# Editing an antibody against a YlxR domain-containing protein

The target is a YlxR domain-containing protein from Nitratifractor.

Target sequence, with residues cited without a prefix: MPVKKYPIRMCIACRNREPQHTLIRIQFESGQVMPYRGFGRSSYICRSCSQDSKRIKQLSKRFRIQEDVLVKLLKECTTDG

Starting antibody Fv, with heavy (H:) and light (L:) chains each numbered sequentially: VH: QVQLVQSGAEVKKPGSSVKVSCKASGGISNIDSLSWVRQAPGQGLEWMGWIIPVDGATNYAQKFQGRVIITADESSNTAYMELNSLKSEDTAVYYCAKAYYEYGDDGYYEDYGAFDIWGQGTMVTVSS VL: DIVLTQTPLSLPVSLGDQASISCRSSQSLDYSDDYKFLHWYLQKPGQSPKLLIYKASERASGVPDRFSGSGSGTDFTLKISRVEAEDLGVYFCSQGGLTPEVTFGAGTKLELK

Here is the predicted structure of the unmutated complex.
């Protein structure tokens, strides 16, 4: 029986690669960042970067949202998996 | 299509600094990541670092850590590479280069780590 | 750091010859999902490098099919089935995408005998 295999995906913050299931998957569309809705373009952020204040500051600039809003969004994504 | 246009050639003395510019004609916010690569006369290519222009995140090659500063200014659509404490060994053509990326079948962003668009190069000569 | 060793460093040819250039990596560039993070560039005299092949075997837009890339793991090859004058210059292999860093081979000069 084949062992279930997760593809390796890149964190858009640090550019290190990890198995998909260890990463936070998000969607950025029309200037807005949101949890991945199951279709459309997506990106990944590793958990280490999601907890790093410097990375959060940089990502908040990239997504054009406040840092506390981004932190809340990423936390929601990790609890739902 | 993005085009990368670099500043003109420079002659510098040892110990000084140089700041090379790279203007993205199609807009720098459309570039996922931008790298700087140099080439000494008659020699190979040497990667110096990348920047993600929209957020300012950088990664520098260990050889240049502490001497190179890569920045981007979204309002002018221009990236910059500053190299400090110049030595004669820093004489080279300096290129900016745009990373190639695609979205895969599942919509996942994929950066292949290849450079599909290069600036024309900027010759920097360091001589006493 | 990942080191790329190209051979030969100089490759004299006659027009119409088949040419073959090797690139060996200090560690595997095959990461899961069959991605191969090895790329090839051609730099003609006085010009910026131009992407020829990405992901070991994929030709970039506008690259003729006489160029082919192959290989896996640590050993990669670029072949030119029939060398033309416009193919002369220096060929570089590069690794990128596997880690945040990028490295290049030393280059192979394709030149006329």
């Amino acid at each position: 029986m084949p062992v279930k295999k997760y593809p390796i995906r890149m964190c858009i913050a640090c550019r290190n690669r990890e198995p998909q299931h260890t990463l936070i998957r998000i969607q950025f569309e029309s200037g807005q960042v949101m949890p991945y809705r199951g279709f459309g373009r997506s990106s990944y952020i590793c958990r280490s970067c999601s907890q790093d204040s410097k990375r959060i500051k940089q990502l908040s600039k990239r997504f054009r949202i406040q840092e506390d809003v981004l932190v809340k969004l990423l936390k929601e994504c990790t609890t739902d998996g | 299509q993005v085009q990368l246009v670099q500043s003109g050639a420079e002659v510098k003395k040892p110990g000084s600094s140089v700041k090379v510019s790279c203007k993205a004609s199609g807009g720098i916010s459309n570039i996922d990541s931008l790298s700087w690569v140099r080439q000494a006369p008659g020699q190979g290519l040497e990667w110096m670092g990348w920047i993600i222009p929209v957020d300012g995140a950088t990664n520098y090659a260990q050889k240049f850590q502490g001497r190179v500063i890569i920045t981007a200014d979204e309002s002018s659509n221009t990236a910059y590479m500053e190299l400090n404490s110049l030595k004669s060994e820093d004489t080279a053509v300096y290129y900016c280069a745009k990373a190639y990326y695609e979205y895969g079948d599942d919509g996942y962003y994929e950066d292949y780590g290849a450079f599909d668009i290069w600036g024309q190069g900027t010759m920097v000569t360091v001589s006493s | 750091d990942i080191v790329l060793t190209q051979t030969p460093l100089s490759l004299p040819v006659s027009l119409g010859d088949q040419a073959s250039i090797s690139c060996r990596s200090s560690q595997s560039l095959d990461y899961s999902d069959d991605y191969k993070f090895l790329h090839w560039y051609l730099q003609k005299p006085g010009q910026s490098p131009k992407l020829l092949i990405y992901k070991a075997s994929e030709r970039a837009s506008g690259v003729p099919d006489r160029f082919s890339g192959s290989g896996s793991g640590t050993d990669f090859t670029l072949k030119i089935s029939r060398v033309e004058a416009e193919d002369l210059g220096v060929y570089f292999c590069s690794q990128g995408g596997l880690t945040p860093e990028v490295t290049f081979g030393a280059g192979t000069k394709l030149e006329l005998k």

Every structure and outcome here comes from computational prediction, with no experiment behind it.

## Tryptophan in place of H:Glu110

In the starting design, our first incumbent, this CDR-H3 glutamate forms a salt bridge with Arg17. Can a large aromatic ring do its job?

Prediction: A loss, with no reliable pose for the mutant. Removing the negative charge or adding bulk could be responsible.

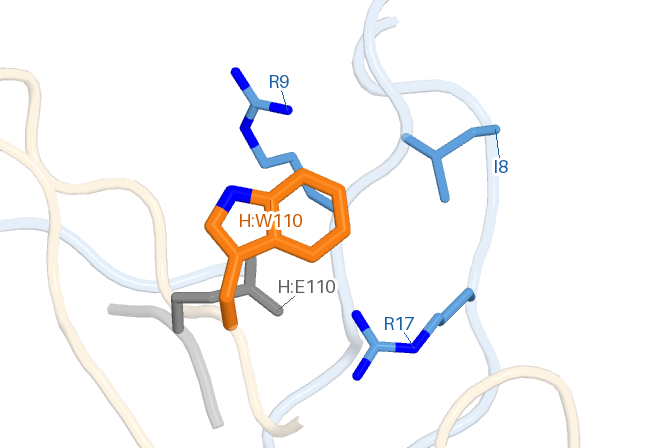
Tryptophan in place of H:Glu110 near Ile8, Arg9 and Arg17, with the old side chain gray, the new one orange and target residues blue. Dashes in these pictures mark polar contacts in a single prediction; the description keeps to bonds found in a majority of the models.

## Serine in place of L:Gly97

This CDR-L3 glycine hydrogen-bonds to Arg17 through its backbone. What happens when it acquires a small side chain?

Prediction: Little changes, and the incumbent stays. Serine keeps the bond and rests against Arg17, while L:Pro100 loses contact with Asn16. There seems to be room for serine but no net benefit.

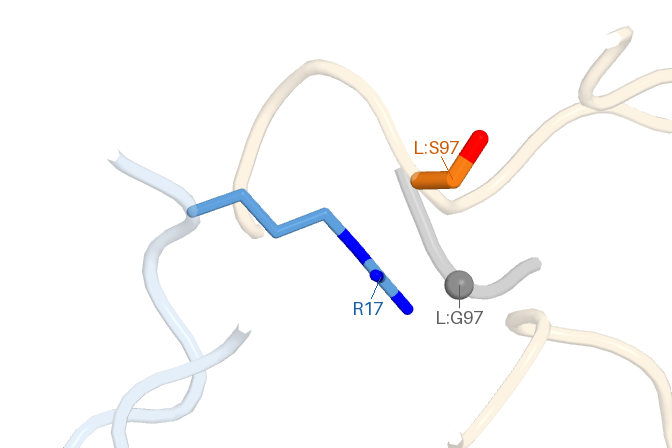
Serine in place of L:Gly97, with Arg17.

## Aspartate in place of both H:Gly107 and H:Glu110

In CDR-H3, the glycine pairs backbone to backbone with Ser42, and the glutamate bridges to Arg17. How do two aspartates fare?

Prediction: The pair is expected to hurt, and no dependable pose emerges. A side chain at H:107 may disturb the backbone pairing, or the shorter acid at H:110 may not reach its partner.

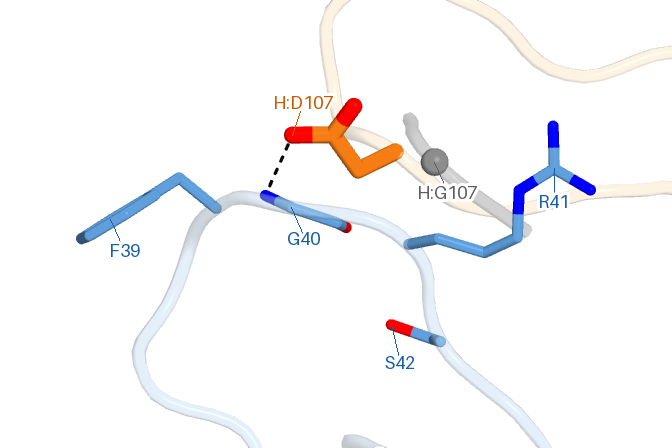
Aspartate in place of H:Gly107, with Phe39, Gly40, Arg41 and Ser42.

## Glutamine in place of H:Tyr108

This CDR-H3 tyrosine lies against Arg9 and Tyr44 and hydrogen-bonds to the Met10 backbone. What does a slimmer polar side chain do?

Prediction: A large gain makes this mutant the incumbent. Glutamine still touches Arg9 and Tyr44, but the Met10 bond disappears, as does H:Asp111's backbone bond to Arg17. The contacts do not explain the gain.

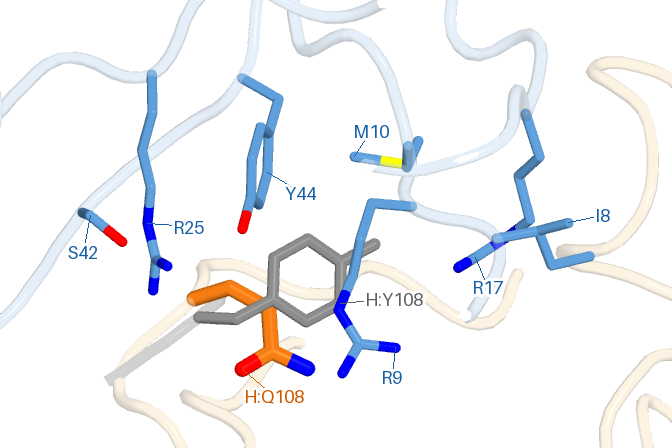
Glutamine in place of H:Tyr108, with Arg9, Met10 and Tyr44 among its neighbors.

## Asparagine in place of H:Asp32

This CDR-H1 aspartate began in a salt bridge with Arg15 but only grazes it in the incumbent. Does its charge matter?

Prediction: The edit is expected to hurt badly, leaving the pose uncertain. Asparagine is nearly the same size, so the likely cause is lost negative charge beside an arginine-rich surface.

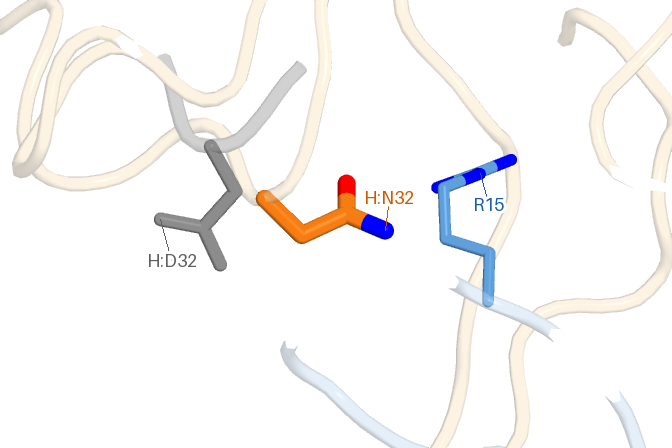
Asparagine in place of H:Asp32, with Arg15.

## Serine in place of H:Ala99, glutamate in place of L:Asp34

The CDR-H3 alanine has no consistent target contact, while the CDR-L1 aspartate forms a salt bridge with Arg9. Do two conservative edits register?

Prediction: They bring a gain, and both are carried forward. Serine makes no lasting contact either, and glutamate keeps the bridge. The longer acid might reach Arg9 more comfortably, but neither edit can be credited alone.

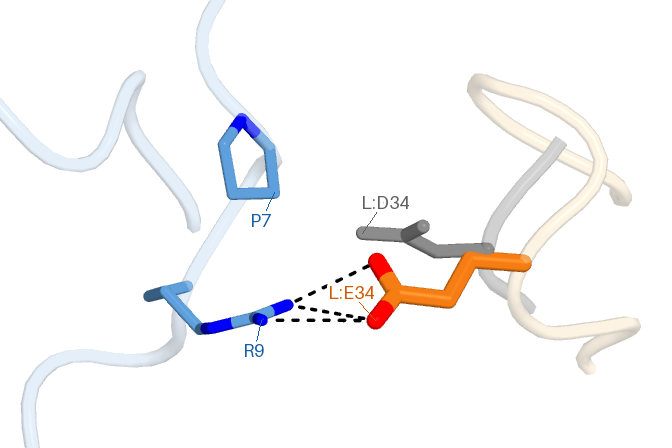
Glutamate in place of L:Asp34, with Pro7 and Arg9.

## Arginine in place of H:Asp106, tryptophan in place of L:Phe37

The CDR-H3 aspartate bridges to Arg9 and Arg25, and its backbone also bonds to Arg25. The CDR-L1 phenylalanine leans on Arg17. What follows from a reversed charge and a bigger ring?

Prediction: A loss. The backbone bond and ring contact survive, but H:Arg106 puts positive charge near Arg9 and both its bridges are gone. That probably outweighs new contacts elsewhere, including a bridge from H:Glu110 to Arg9.

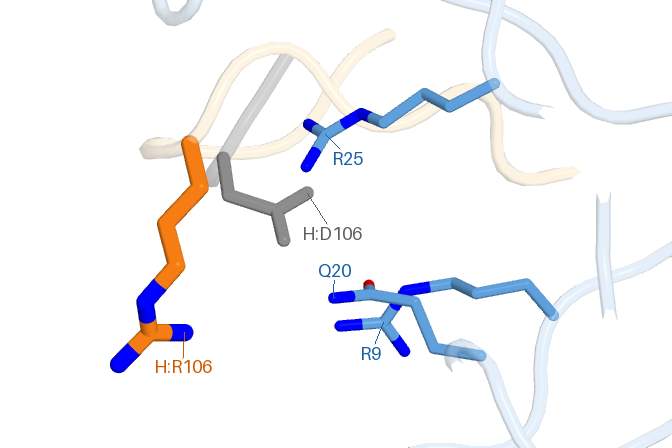
Arginine in place of H:Asp106, with Arg9, Gln20 and Arg25.

## Glutamine in place of H:Ile52, histidine in place of both H:Asp55 and H:Ala57

All three lie in CDR-H2, facing helical target residues. The isoleucine touches Arg62, the aspartate touches Gln58 and bridges to Arg62, and the alanine brushes Arg55 and Gln58. How does this patch respond?

Prediction: With a large loss and no trustworthy pose. Arg62 is deprived of both an acid and a hydrophobic neighbor, a plausible cause, though crowding at H:57 could contribute.

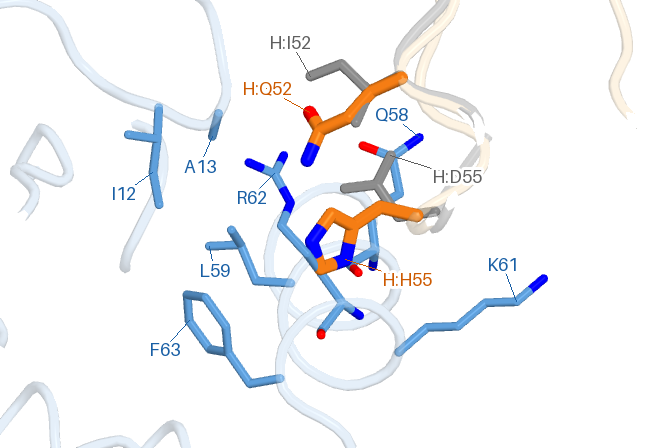
Histidine in place of H:Asp55 and glutamine in place of H:Ile52, laid onto the earlier design's pose near Gln58, Lys61 and Arg62.

## Threonine in place of H:Tyr103, valine in place of H:Tyr109, tryptophan in place of L:Leu98

In CDR-H3, H:Tyr103 rests on Arg41, while H:Tyr109 contacts Met10, Ile12 and Ser43 and pairs with the Ser42 backbone. The CDR-L3 leucine skims Arg17. Can bulk move from one loop to the other?

Prediction: This combination is expected to hurt greatly. Tryptophan reaches Ile8 and Arg17, but threonine loses Arg41 and valine makes only glancing contacts. Both backbone pairings with Ser42, from H:107 and H:109, vanish, suggesting that CDR-H3 has lost its seating.

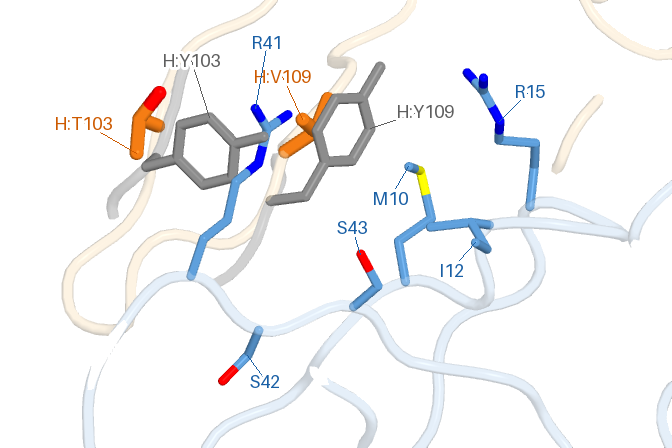
Valine in place of H:Tyr109 and threonine in place of H:Tyr103, with Met10, Ile12, Arg41 and Ser42.

## Aspartate in place of H:Ile31, valine in place of L:Gly96

Neither residue, in CDR-H1 and CDR-L3 respectively, holds a regular contact with the target. Can edits here matter?

Prediction: Yes, a gain, and this mutant becomes the incumbent. Aspartate just reaches Arg15, and valine Arg17. Elsewhere H:Trp50 meets Cys14, H:Asp55 meets Lys61 and framework H:Glu74 bridges to Arg64, while L:Tyr31 slips from Ile8. Extra negative charge or a subtle repositioning may be responsible.

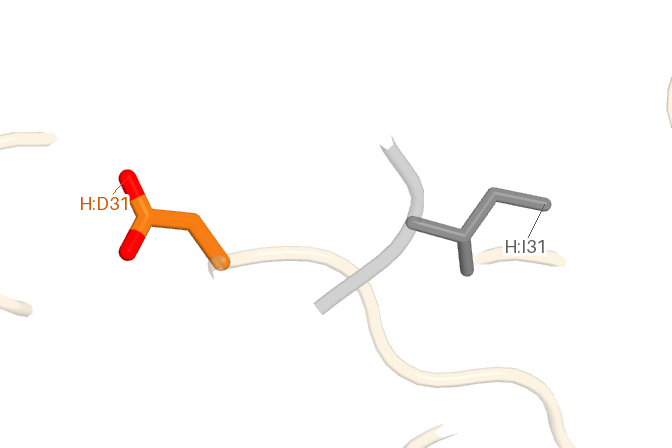
Aspartate in place of H:Ile31, with the old binder laid onto the new pose and no target residue near enough to draw.

## Phenylalanine in place of H:Ser33

This CDR-H1 serine lightly touches Arg15. What would a ring do there?

Prediction: It is expected to hurt. Phenylalanine does settle against Arg15, but H:Tyr109 loses its hydrogen bond to that arginine, and contacts with Asn16 and Lys61 go too, although H:Asn30 gains a bond to Arg62. The ring probably crowds an already occupied site.

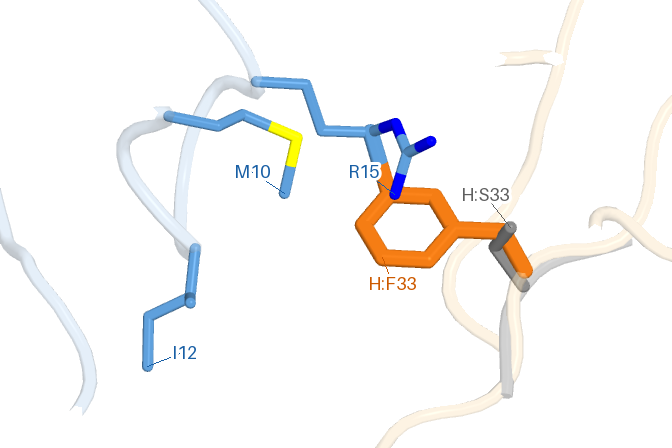
Phenylalanine in place of H:Ser33, with Met10, Ile12 and Arg15.

## Leucine in place of L:Ala60, tyrosine in place of L:Val102

These CDR-L2 and CDR-L3 residues have no stable target contacts. Does enlarging them make a difference?

Prediction: Essentially none, so neither edit is kept. Neither new side chain engages the target, which may explain the tolerance, although L:Tyr35 now touches Ile8 and Arg17.

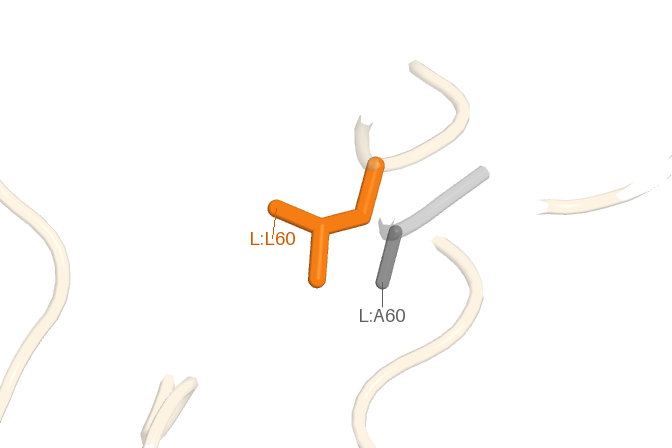
Leucine in place of L:Ala60, with no target residue near enough to draw.

## Tyrosine in place of H:Asp106, leucine in place of both H:Gln108 and H:Tyr109

The aspartate holds Arg25 by a salt bridge and a backbone bond, and the glutamine touches Arg9. H:Tyr109 contacts Met10 and Ile12 and bonds to Arg15 and the Ser42 backbone. How does a more hydrophobic CDR-H3 fare?

Prediction: It suffers a loss. H:Leu108 touches Arg9, Ser42 and Tyr44, but H:Leu109 retains only Met10. H:Tyr106 gives up Arg25 and pairs with Ser42, which H:107 and H:109 release. The added hydrophobic contact apparently cannot replace the original polar network.

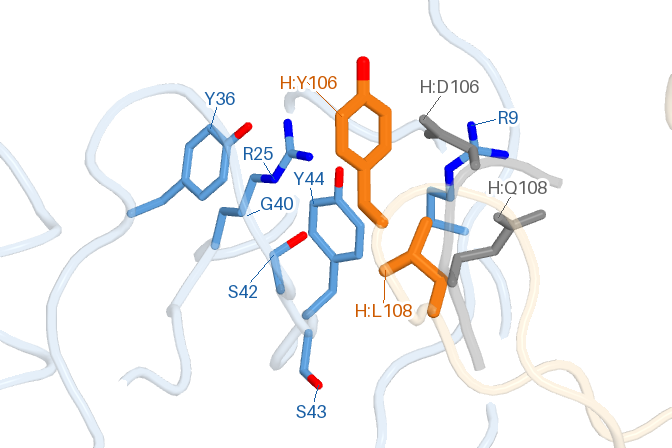
Tyrosine in place of H:Asp106 and leucine in place of H:Gln108, with the old binder laid onto the new pose near Arg9, Arg25, Ser42 and Tyr44.

## Arginine in place of H:Tyr103, tryptophan in place of L:Tyr31

The CDR-H3 tyrosine lies against Arg41, and the CDR-L1 tyrosine grazes Ile8. What comes of adding a positive charge and a wider ring?

Prediction: The mutant comes out level, and the incumbent stays. Arginine touches Arg41 despite their like charges and bonds to the Ser42 backbone, while tryptophan contacts Ile8 and Arg17. These contacts may offset the repulsion.

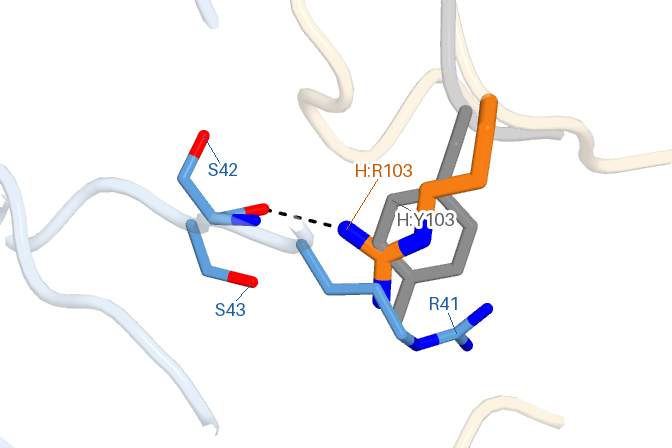
Arginine in place of H:Tyr103, with Arg41, Ser42 and Ser43.

## Tryptophan in place of L:Phe37

This ring, resting on Arg17, was previously edited alongside H:Asp106. What does the edit do alone?

Prediction: It is neutral and is not kept. Either ring lies against Arg17. Although the incumbent has since changed, this points to the charge reversal at H:106 as the cause of the earlier loss.

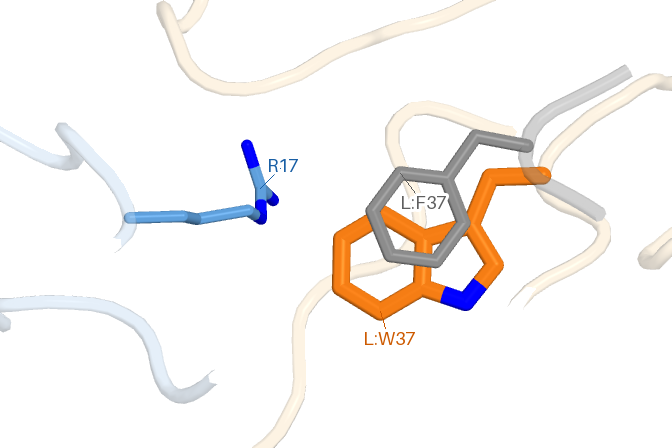
Tryptophan in place of L:Phe37, with Arg17.

## Aspartate in place of H:Asn30, tyrosine in place of H:Gln108, aspartate in place of L:Glu34

The CDR-H1 asparagine brushes Arg62, the glutamine touches Arg9, and the glutamate now lacks a steady partner. What happens when one acid is added and two starting residues return?

Prediction: No appreciable change, so the incumbent stands. H:Asp30 bridges to Arg64, H:Tyr108 bonds to Arg9 and touches Tyr44, and L:Asp34 remains unengaged. CDR-H2 loses contacts with Lys61 and Arg62, perhaps canceling any benefit.

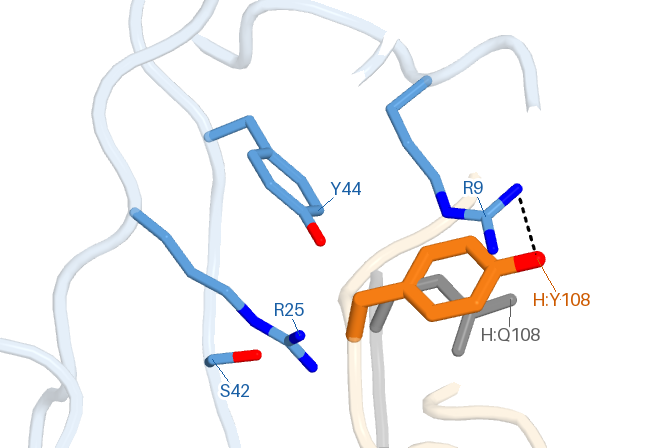
Tyrosine in place of H:Gln108, with Arg9, Arg25, Ser42 and Tyr44.

## Alanine in place of H:Ser99, tyrosine in place of H:Gln108

The serine has no lasting target contact, and the glutamine touches Arg9. What does restoring both starting residues do?

Prediction: Again little moves, and the incumbent is retained. Alanine stays unengaged, and tyrosine contacts Arg9 and Tyr44. Glutamine's earlier large advantage therefore seems to depend on the surrounding sequence.

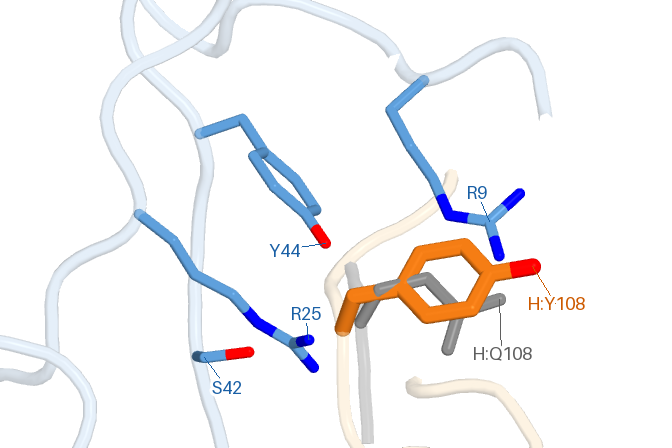
Tyrosine in place of H:Gln108, shown beside Arg9, Arg25, Ser42 and Tyr44.

## Valine in place of H:Ile52, glycine in place of H:Asn59, isoleucine in place of H:Tyr112

In CDR-H2, the isoleucine contacts Arg15 and Arg62, and the asparagine skims Arg55. The CDR-H3 tyrosine grazes Arg17. What do three smaller residues do?

Prediction: Together they are expected to help, giving a new incumbent. Valine keeps only Arg62, glycine has no steady contact, and isoleucine still grazes Arg17. H:Val54 leaves Arg62, but L:Tyr31 now rests on Ile8 and L:Leu98 on Arg17. Less bulk may let the light chain settle closer, though no single edit can take the credit.

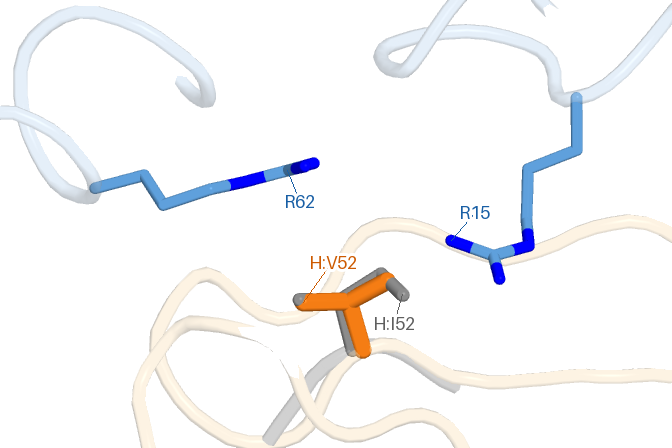
Valine in place of H:Ile52, with Arg15 and Arg62.

## The resulting design

This incumbent is the best design overall, with a large predicted gain over the start and a confidently modelled interface. It carries H:Asp31, H:Val52, H:Gly59, H:Ser99, H:Gln108, H:Ile112, L:Glu34 and L:Val96.

Final sequence: VH: QVQLVQSGAEVKKPGSSVKVSCKASGGISNDDSLSWVRQAPGQGLEWMGWIVPVDGATGYAQKFQGRVIITADESSNTAYMELNSLKSEDTAVYYCAKSYYEYGDDGQYEDIGAFDIWGQGTMVTVSS VL: DIVLTQTPLSLPVSLGDQASISCRSSQSLDYSDEYKFLHWYLQKPGQSPKLLIYKASERASGVPDRFSGSGSGTDFTLKISRVEAEDLGVYFCSQVGLTPEVTFGAGTKLELK

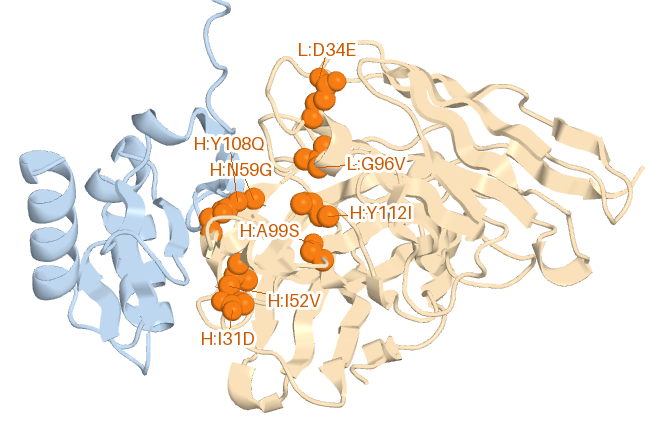
The whole final complex, with the target pale blue, the binder pale orange and side chains that differ from the start as orange spheres.

## What does this target want from a binder?

The predictions favor well-placed acids against its many arginines: H:Asp106 for Arg9 and Arg25, H:Asp111 for Arg15, and H:Asp55 for Arg62. They also favor keeping H:Asp32 and H:Glu110, although neither holds a salt bridge in the final model.

CDR-H3 carries the center, with H:Gly107 and H:Tyr109 pairing with the Ser42 backbone and the tyrosine's ring covering Met10 and Ile12. Glutamine or tyrosine suits H:108 in the later designs. Around this, the models favor a modest hydrophobic residue at H:52 against Arg62, a small one at H:33 beside Arg15, and an aromatic ring at L:37 against Arg17. H:Trp50 and L:Pro100, never edited, also flank Arg15.

The predictions discourage removing those acids, putting positive charge at H:106, crowding Arg15 with a ring at H:33, and combinations that shrink H:Tyr109 or disrupt its backbone pairing. Extra contact alone is a poor guide, since larger light-chain side chains bring no predicted gain in several mutants, while trimming three heavy-chain residues together does.